# Side-chain replacements in a minibinder for a methyltransferase DNA-binding domain

The starting design was an 80-residue helical minibinder. Its target was a methylated-DNA-[protein]-cysteine S-methyltransferase DNA binding domain-containing protein from Propionibacteriales. All structures and outcomes described here were computed, and none was measured in an experiment.

Target sequence: MDEANEPGDLPERVRRAVRRVPPGTVVTYGDIAELVDTGPRQVGRIMATDAADTPWWRVVNASGRLPAGLLDEARKHWLDEQTISDPAASRVDLSAKRATWLLDPPSGGD

Starting design: SNYVDTDEEVEAILAEVAAKAKEKLLAQGFTEEEAEEIVNIAFFGYYGYAEEAGDLTEEETREVLEEMVEEILKSYLAEQ

A model of the two together, with the target as the first chain:
């Protein structure tokens, strides 16, 4: 058990995780939840209440979508970061753009 | 294959619920910008809920979104 990574309230840990998602990539709510040791429901609440100052457009659902009312703003970011090429895209292709650092963390051994 | 995207059907439901919630918020005196913000914030909550709960029916989708809007509204009013 790594107690050194436990401190900090959950919203701050979620915000920190979202800020680490590289431009041009996306993650799911479950990806963030796994990284910060919580459930996707709690990540959703934090994204809803306490994540406006993060790159929120990089957190999508399992189909590569985010809330429709935010889609126009998200597309601007996605185009700028080359996450999509079609300015009318309604979702991100997760198979092509999902951040991989969550699935294969760096080894401690050199 | 010419598969119809079921996610588009869910997105249509979300848009309908969002429009209805926004109308209610405007009627309560929120500005259009405030109402849109509250609804968009609730949709983040919905997506997190749906990923944990799995596939939802149309009825469950409406119920969860309406509950999230109410929750966010209560938090918003407490901060006013």
């Amino acid at each position: 058990m790594d107690e050194a990574n436990e401190p900090g309230d959950l919203p701050e840990r979620v915000r920190r995780a979202v800020r680490r998602v590289p431009p041009g990539t996306v993650v799911t709510y479950g990806d963030i939840a796994e990284l910060v040791d919580t459930g996707p429901r709690q990540v959703g609440r934090i994204m809803a209440t306490d994540a406006a100052d993060t790159p929120w457009w990089r957190v999508v659902n399992a189909s590569g979508r985010l809330p429709a009312g935010l889609l126009d703003e998200a597309r601007k970011h996605w185009l700028d970061e080359q996450t999509i090429s079609d300015p009318a895209a309604s979702r991100v292709d997760l198979s092509a753009k999902r951040a991989t650092w969550l699935l294969d963390p760096p080894s401690g051994g050199d | 294959s010419n598969y119809v995207d079921t996610d588009e059907e869910v997105e249509a439901i979300l848009a309908e619920v969002a429009a209805k919630a926004k109308e209610k918020l405007l009627a309560q005196g929120f500005t259009e910008e405030e109402a849109e913000e509250i609804v968009n914030i609730a949709f983040f909550g919905y997506y997190g809920y749906a990923e944990e709960a799995g596939d939802l029916t149309e009825e469950e989708t409406r119920e969860v979104l309406e509950e999230m809007v109410e929750e966010i509204l209560k938090s918003y009013l407490a901060e006013q």

The binder's second helix made most of the contacts. Its F44 sat among target Y29, M47, A48, W56, P67 and L70, with its Y47 alongside. Further along, its E51 hydrogen-bonded to target T28, Y29 and G30, while its G48 and E52 met the backbone of target R41. On the flanks, binder D5 formed salt bridges with target R65 and R91, and binder E71 with target R45.

Each design was made from the template, meaning the best design so far.

1. Y49F with E52F came out behind the starting design in the prediction. Binder Y49 had rested against target R41, while binder E52 touched target P40 and hydrogen-bonded to the R41 backbone. Phenylalanine cannot make that bond, a plausible cost, but the variant had no reliable pose to confirm it.

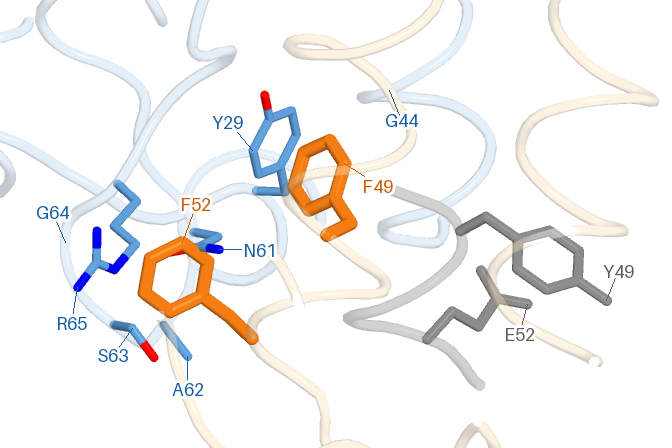
Y49F and E52F overlaid on the template's pose, with old side chains gray, new ones orange and target residues, including Y29, N61 and R65, blue. Here and below, any dashes link polar atoms that lie close in one sampled model; the description keeps to bonds found in a majority of the models.

2. Y47R with E51R underperformed in silico. Binder Y47 had lain against target Y29, N61, L66 and P67, so the design gave up a well-packed ring and also reversed the charge at binder position 51. Its placement was uncertain, and either replacement could have been responsible.

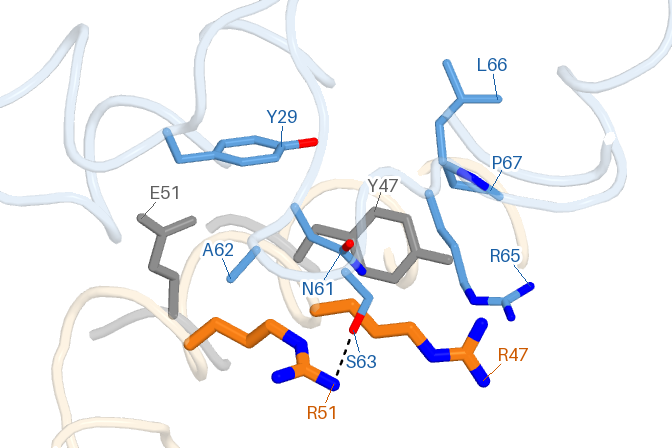
Y47R and E51R, with target Y29, N61, L66 and P67.

3. F43S with E51A left computed binding about level, and the template stayed. Serine still touched target P67, while alanine lost the glutamate's hydrogen bonds and only grazed target Y29 and P40. Those bonds appeared dispensable, unless the serine made up for their loss.

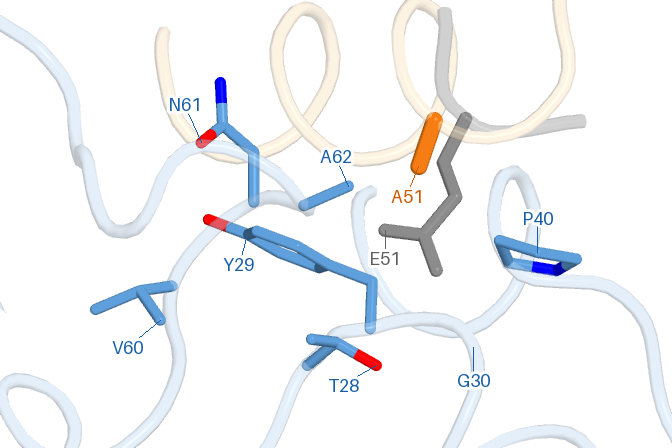
E51A, with target T28, Y29, G30 and P40.

4. F43I with E79R came out far ahead in the prediction and became the template. Binder I43 kept the contact with target P67. Binder R79 brushed target T49 and D50, where glutamate had made no lasting contact, and binder D5 lost its salt bridge to target R65. A positive charge may suit the acidic D50, but neither replacement was tested alone.

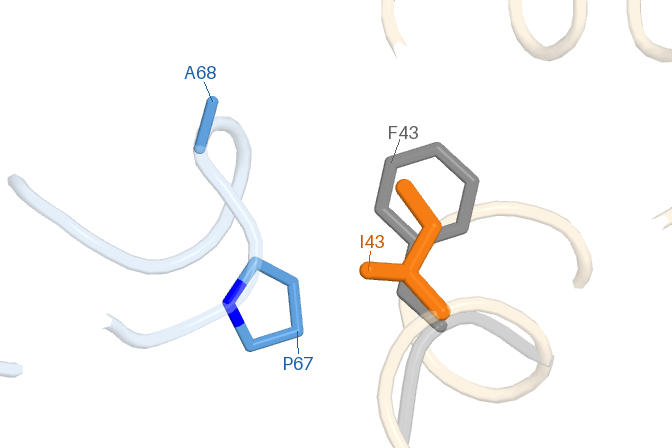
F43I beside target P67 and A68.

5. With D7T and E71Y, computed binding went down sharply. In the template, binder D7 hydrogen-bonded to target S63 and paired with target R65 and R91, while binder E71 paired with target R45. No dependable pose emerged, though removing acids that faced arginines was a likely cause.

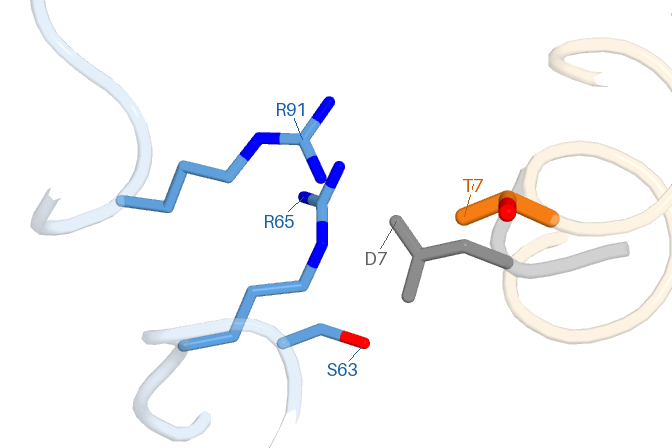
D7T, with target S63, R65 and R91.

6. D7E with I43L was predicted to destabilize the complex. Leucine still lay against target P67, and binder N40 gained a hydrogen bond to the backbone of target G69. The longer acid kept its bond to target S63 but lost the salt bridges to target R65 and R91, which may have contributed.

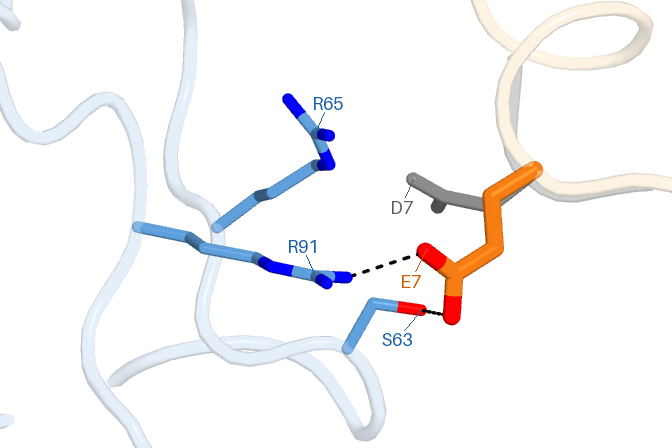
D7E near target S63, R65 and R91.

7. G45W underperformed the template in silico. The binder's glycine had lightly touched target G44, R45 and A48, whereas tryptophan leaned on R45 alone. The helices probably passed too closely here to welcome a side chain.

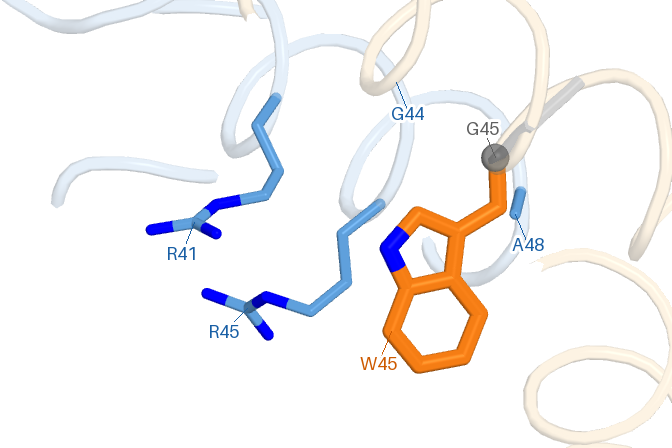
G45W, with target R41, G44, R45 and A48.

8. I43V with E51F fell far behind in the prediction, and the binder could not be placed with confidence. Valine shortened the side chain facing target P67. Phenylalanine put a bulky, nonpolar ring where glutamate had bonded to target T28 and G30, perhaps a poor fit, though the effects were not separated.

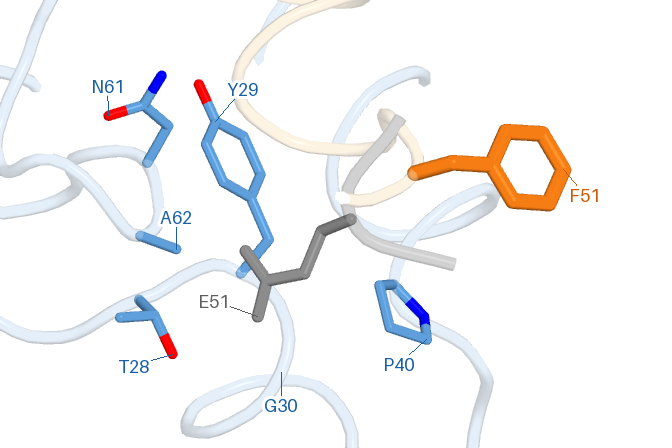
E51F overlaid on the template's pose, with target T28, Y29, G30 and P40.

9. G45S was predicted to destabilize the complex severely. Serine only skimmed target G44 and R45, and binder D7 lost its salt bridge to target R91. This again suggested a preference for glycine, although the contacts did not explain why serine cost more than tryptophan.

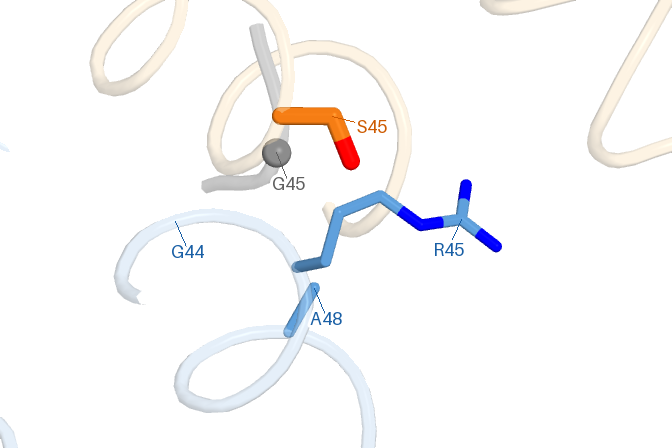
G45S opposite target G44, R45 and A48.

10. E51R alone sent computed binding steeply down, leaving no trustworthy pose. The glutamate had fitted against target T28, Y29, G30 and P40. Since alanine had been tolerated in design 3, arginine's bulk or positive charge probably mattered more than the missing hydrogen bonds.

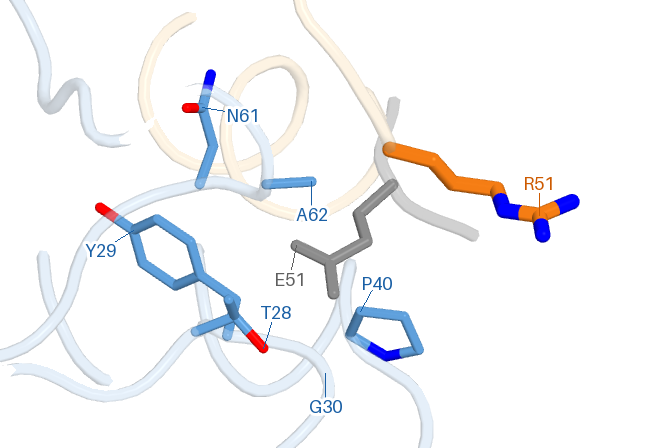
E51R, with target T28, Y29, G30 and P40.

11. I41F outperformed the template in silico and was carried forward. Isoleucine had contacted only target A48, while the ring also reached target A52, W56 and L70. Binder N40 and G45 gained hydrogen bonds to the backbones of target G69 and G44, respectively, and binder D7 stopped leaning on target R65. The helix may have settled more snugly.

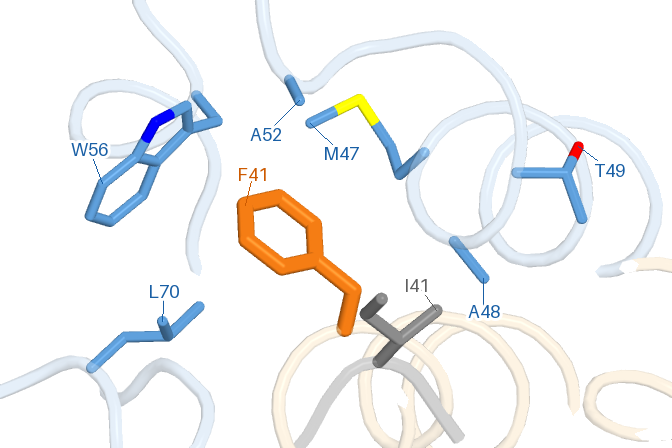
I41F among target A48, A52, W56 and L70.

12. With D5L and E37Y, computed binding went up, and both entered the template. Binder position 5 had no lasting target contact before or after. The tyrosine newly grazed target A48, T49 and A52, while binder E71 lost its packing against target R45. Such light contacts did not clearly explain the gain.

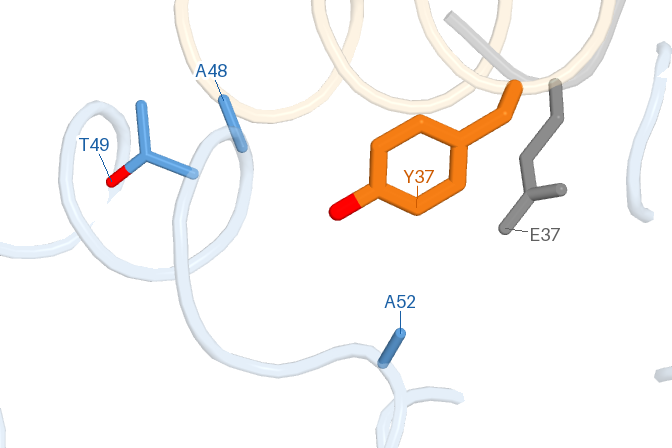
E37Y, with target A48, T49 and A52.

13. F41A came out roughly even in the prediction, so the template kept phenylalanine. Alanine touched only target A48; binder I72 lost that same partner, and binder D7 again rested on target R65. The ring's wider reach therefore seemed inessential. Design 11 may instead have benefited from removing isoleucine, whose branching near the backbone can sit awkwardly in a helix.

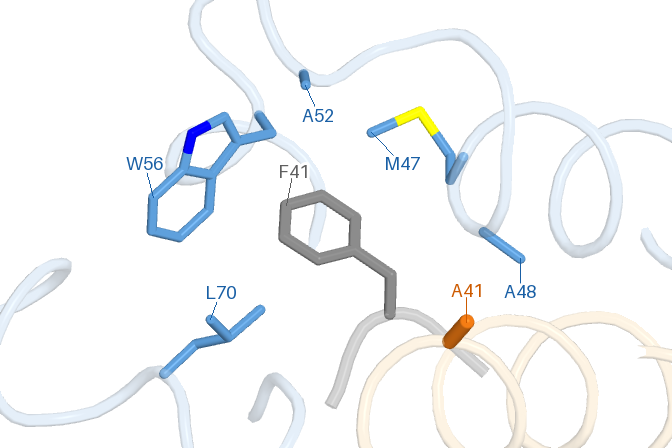
F41A, with target A48, A52, W56 and L70.

14. Y37V with E52Q came out behind in the prediction. Glutamine preserved the glutamate's contacts with target P40 and R41, but valine made no lasting contact, and binder F41 slipped off target W56. Losing either the tyrosine or the negative charge near target R41 could have mattered.

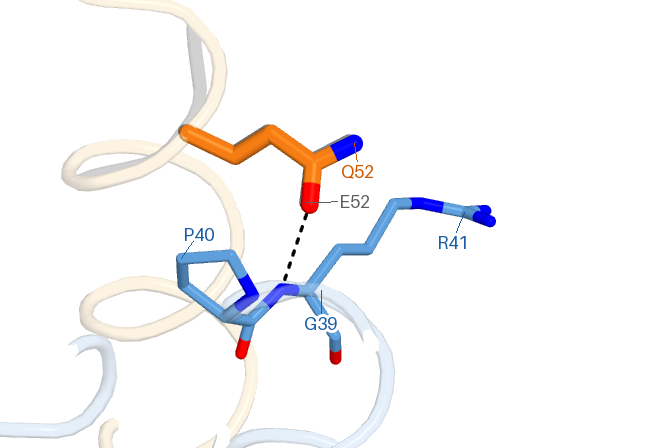
E52Q beside target G39, P40 and R41.

15. F44R underperformed by a wide margin in silico. Arginine hydrogen-bonded to target Y29 and the backbones of target W56 and V59, but retained close packing only with target M47 and P67. Binder F41 also lost touch with target W56. The new bonds apparently could not repay the cost of burying a charge in a hydrophobic pocket.

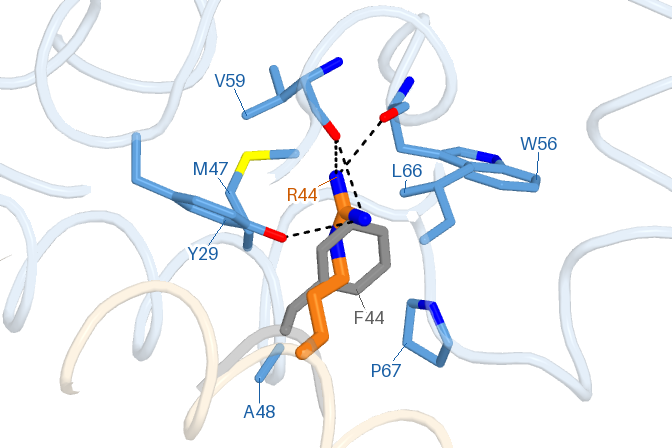
F44R among target Y29, M47, W56, V59 and P67.

16. G45S with R79A drove computed binding far down. The backbone hydrogen bond between binder G45 and target G44 disappeared, as did the bond from binder R79 to the backbone of target T49. Binder F41 also parted from target W56 and L70. Given design 9, serine alone may have sufficed.

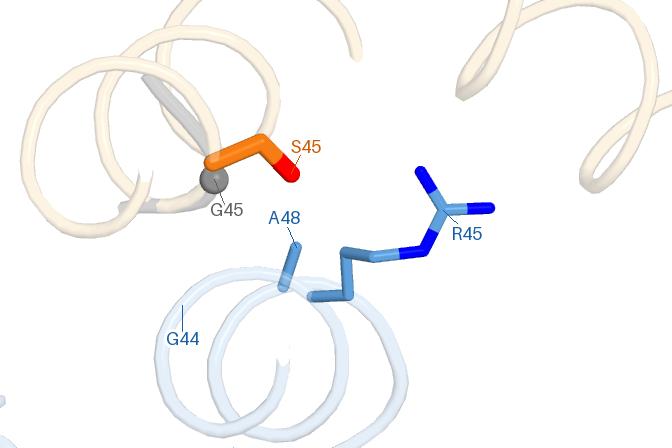
G45S, with target G44, R45 and A48.

17. E8A with I72V was predicted to stabilize the complex, and both were kept. Alanine gave up a faint contact with target R65, while valine stayed against target A48 but no longer reached target T49. Alanine's preference for helices might have helped, but the contacts offered no clear explanation.

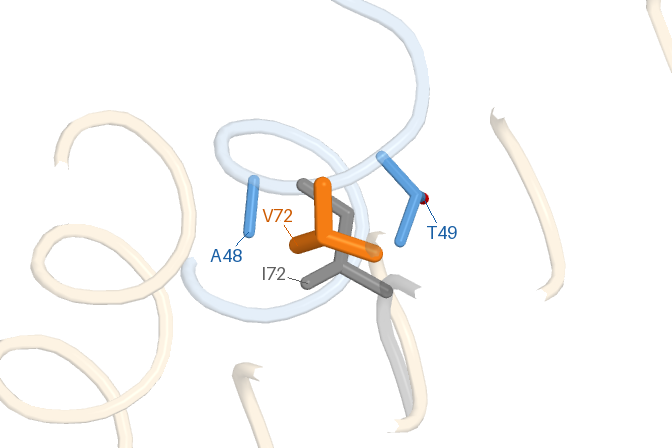
I72V beside target A48 and T49.

Design 17 was the best overall and came out far ahead of the start in the prediction, with a confidently modelled interface. It carried D5L, E8A, E37Y, I41F, F43I, I72V and E79R.

Final design: SNYVLTDAEVEAILAEVAAKAKEKLLAQGFTEEEAEYIVNFAIFGYYGYAEEAGDLTEEETREVLEEMVEEVLKSYLARQ

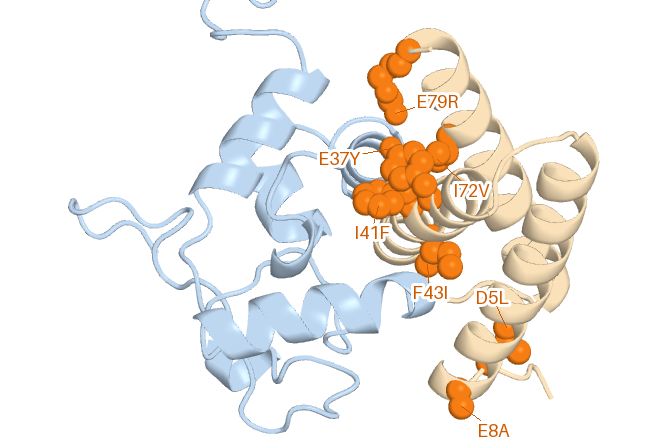
The final complex, with the target pale blue, the binder pale orange and side chains that differ from the start as orange spheres.

The predictions favored a binder helix lying close against the target, with aromatic F44 in the pocket around target M47 and W56, and aromatic Y47 against target Y29 and P67. They preferred glycine at binder position 45, whose backbone, like that of binder G48, bonded directly to the target's. At binder position 41, phenylalanine beat isoleucine, though alanine did about as well as phenylalanine.

Around that core, the favored designs kept acids at binder positions 7, 51, 52 and 71, facing target S63, G30, R41 and R45, respectively. They also carried Y37, I43, V72 and R79 at the interface, each supported only as part of a paired replacement. The predictions argued most clearly against arginine at binder position 44, serine or tryptophan at 45, and a bulky or positive side chain at 51.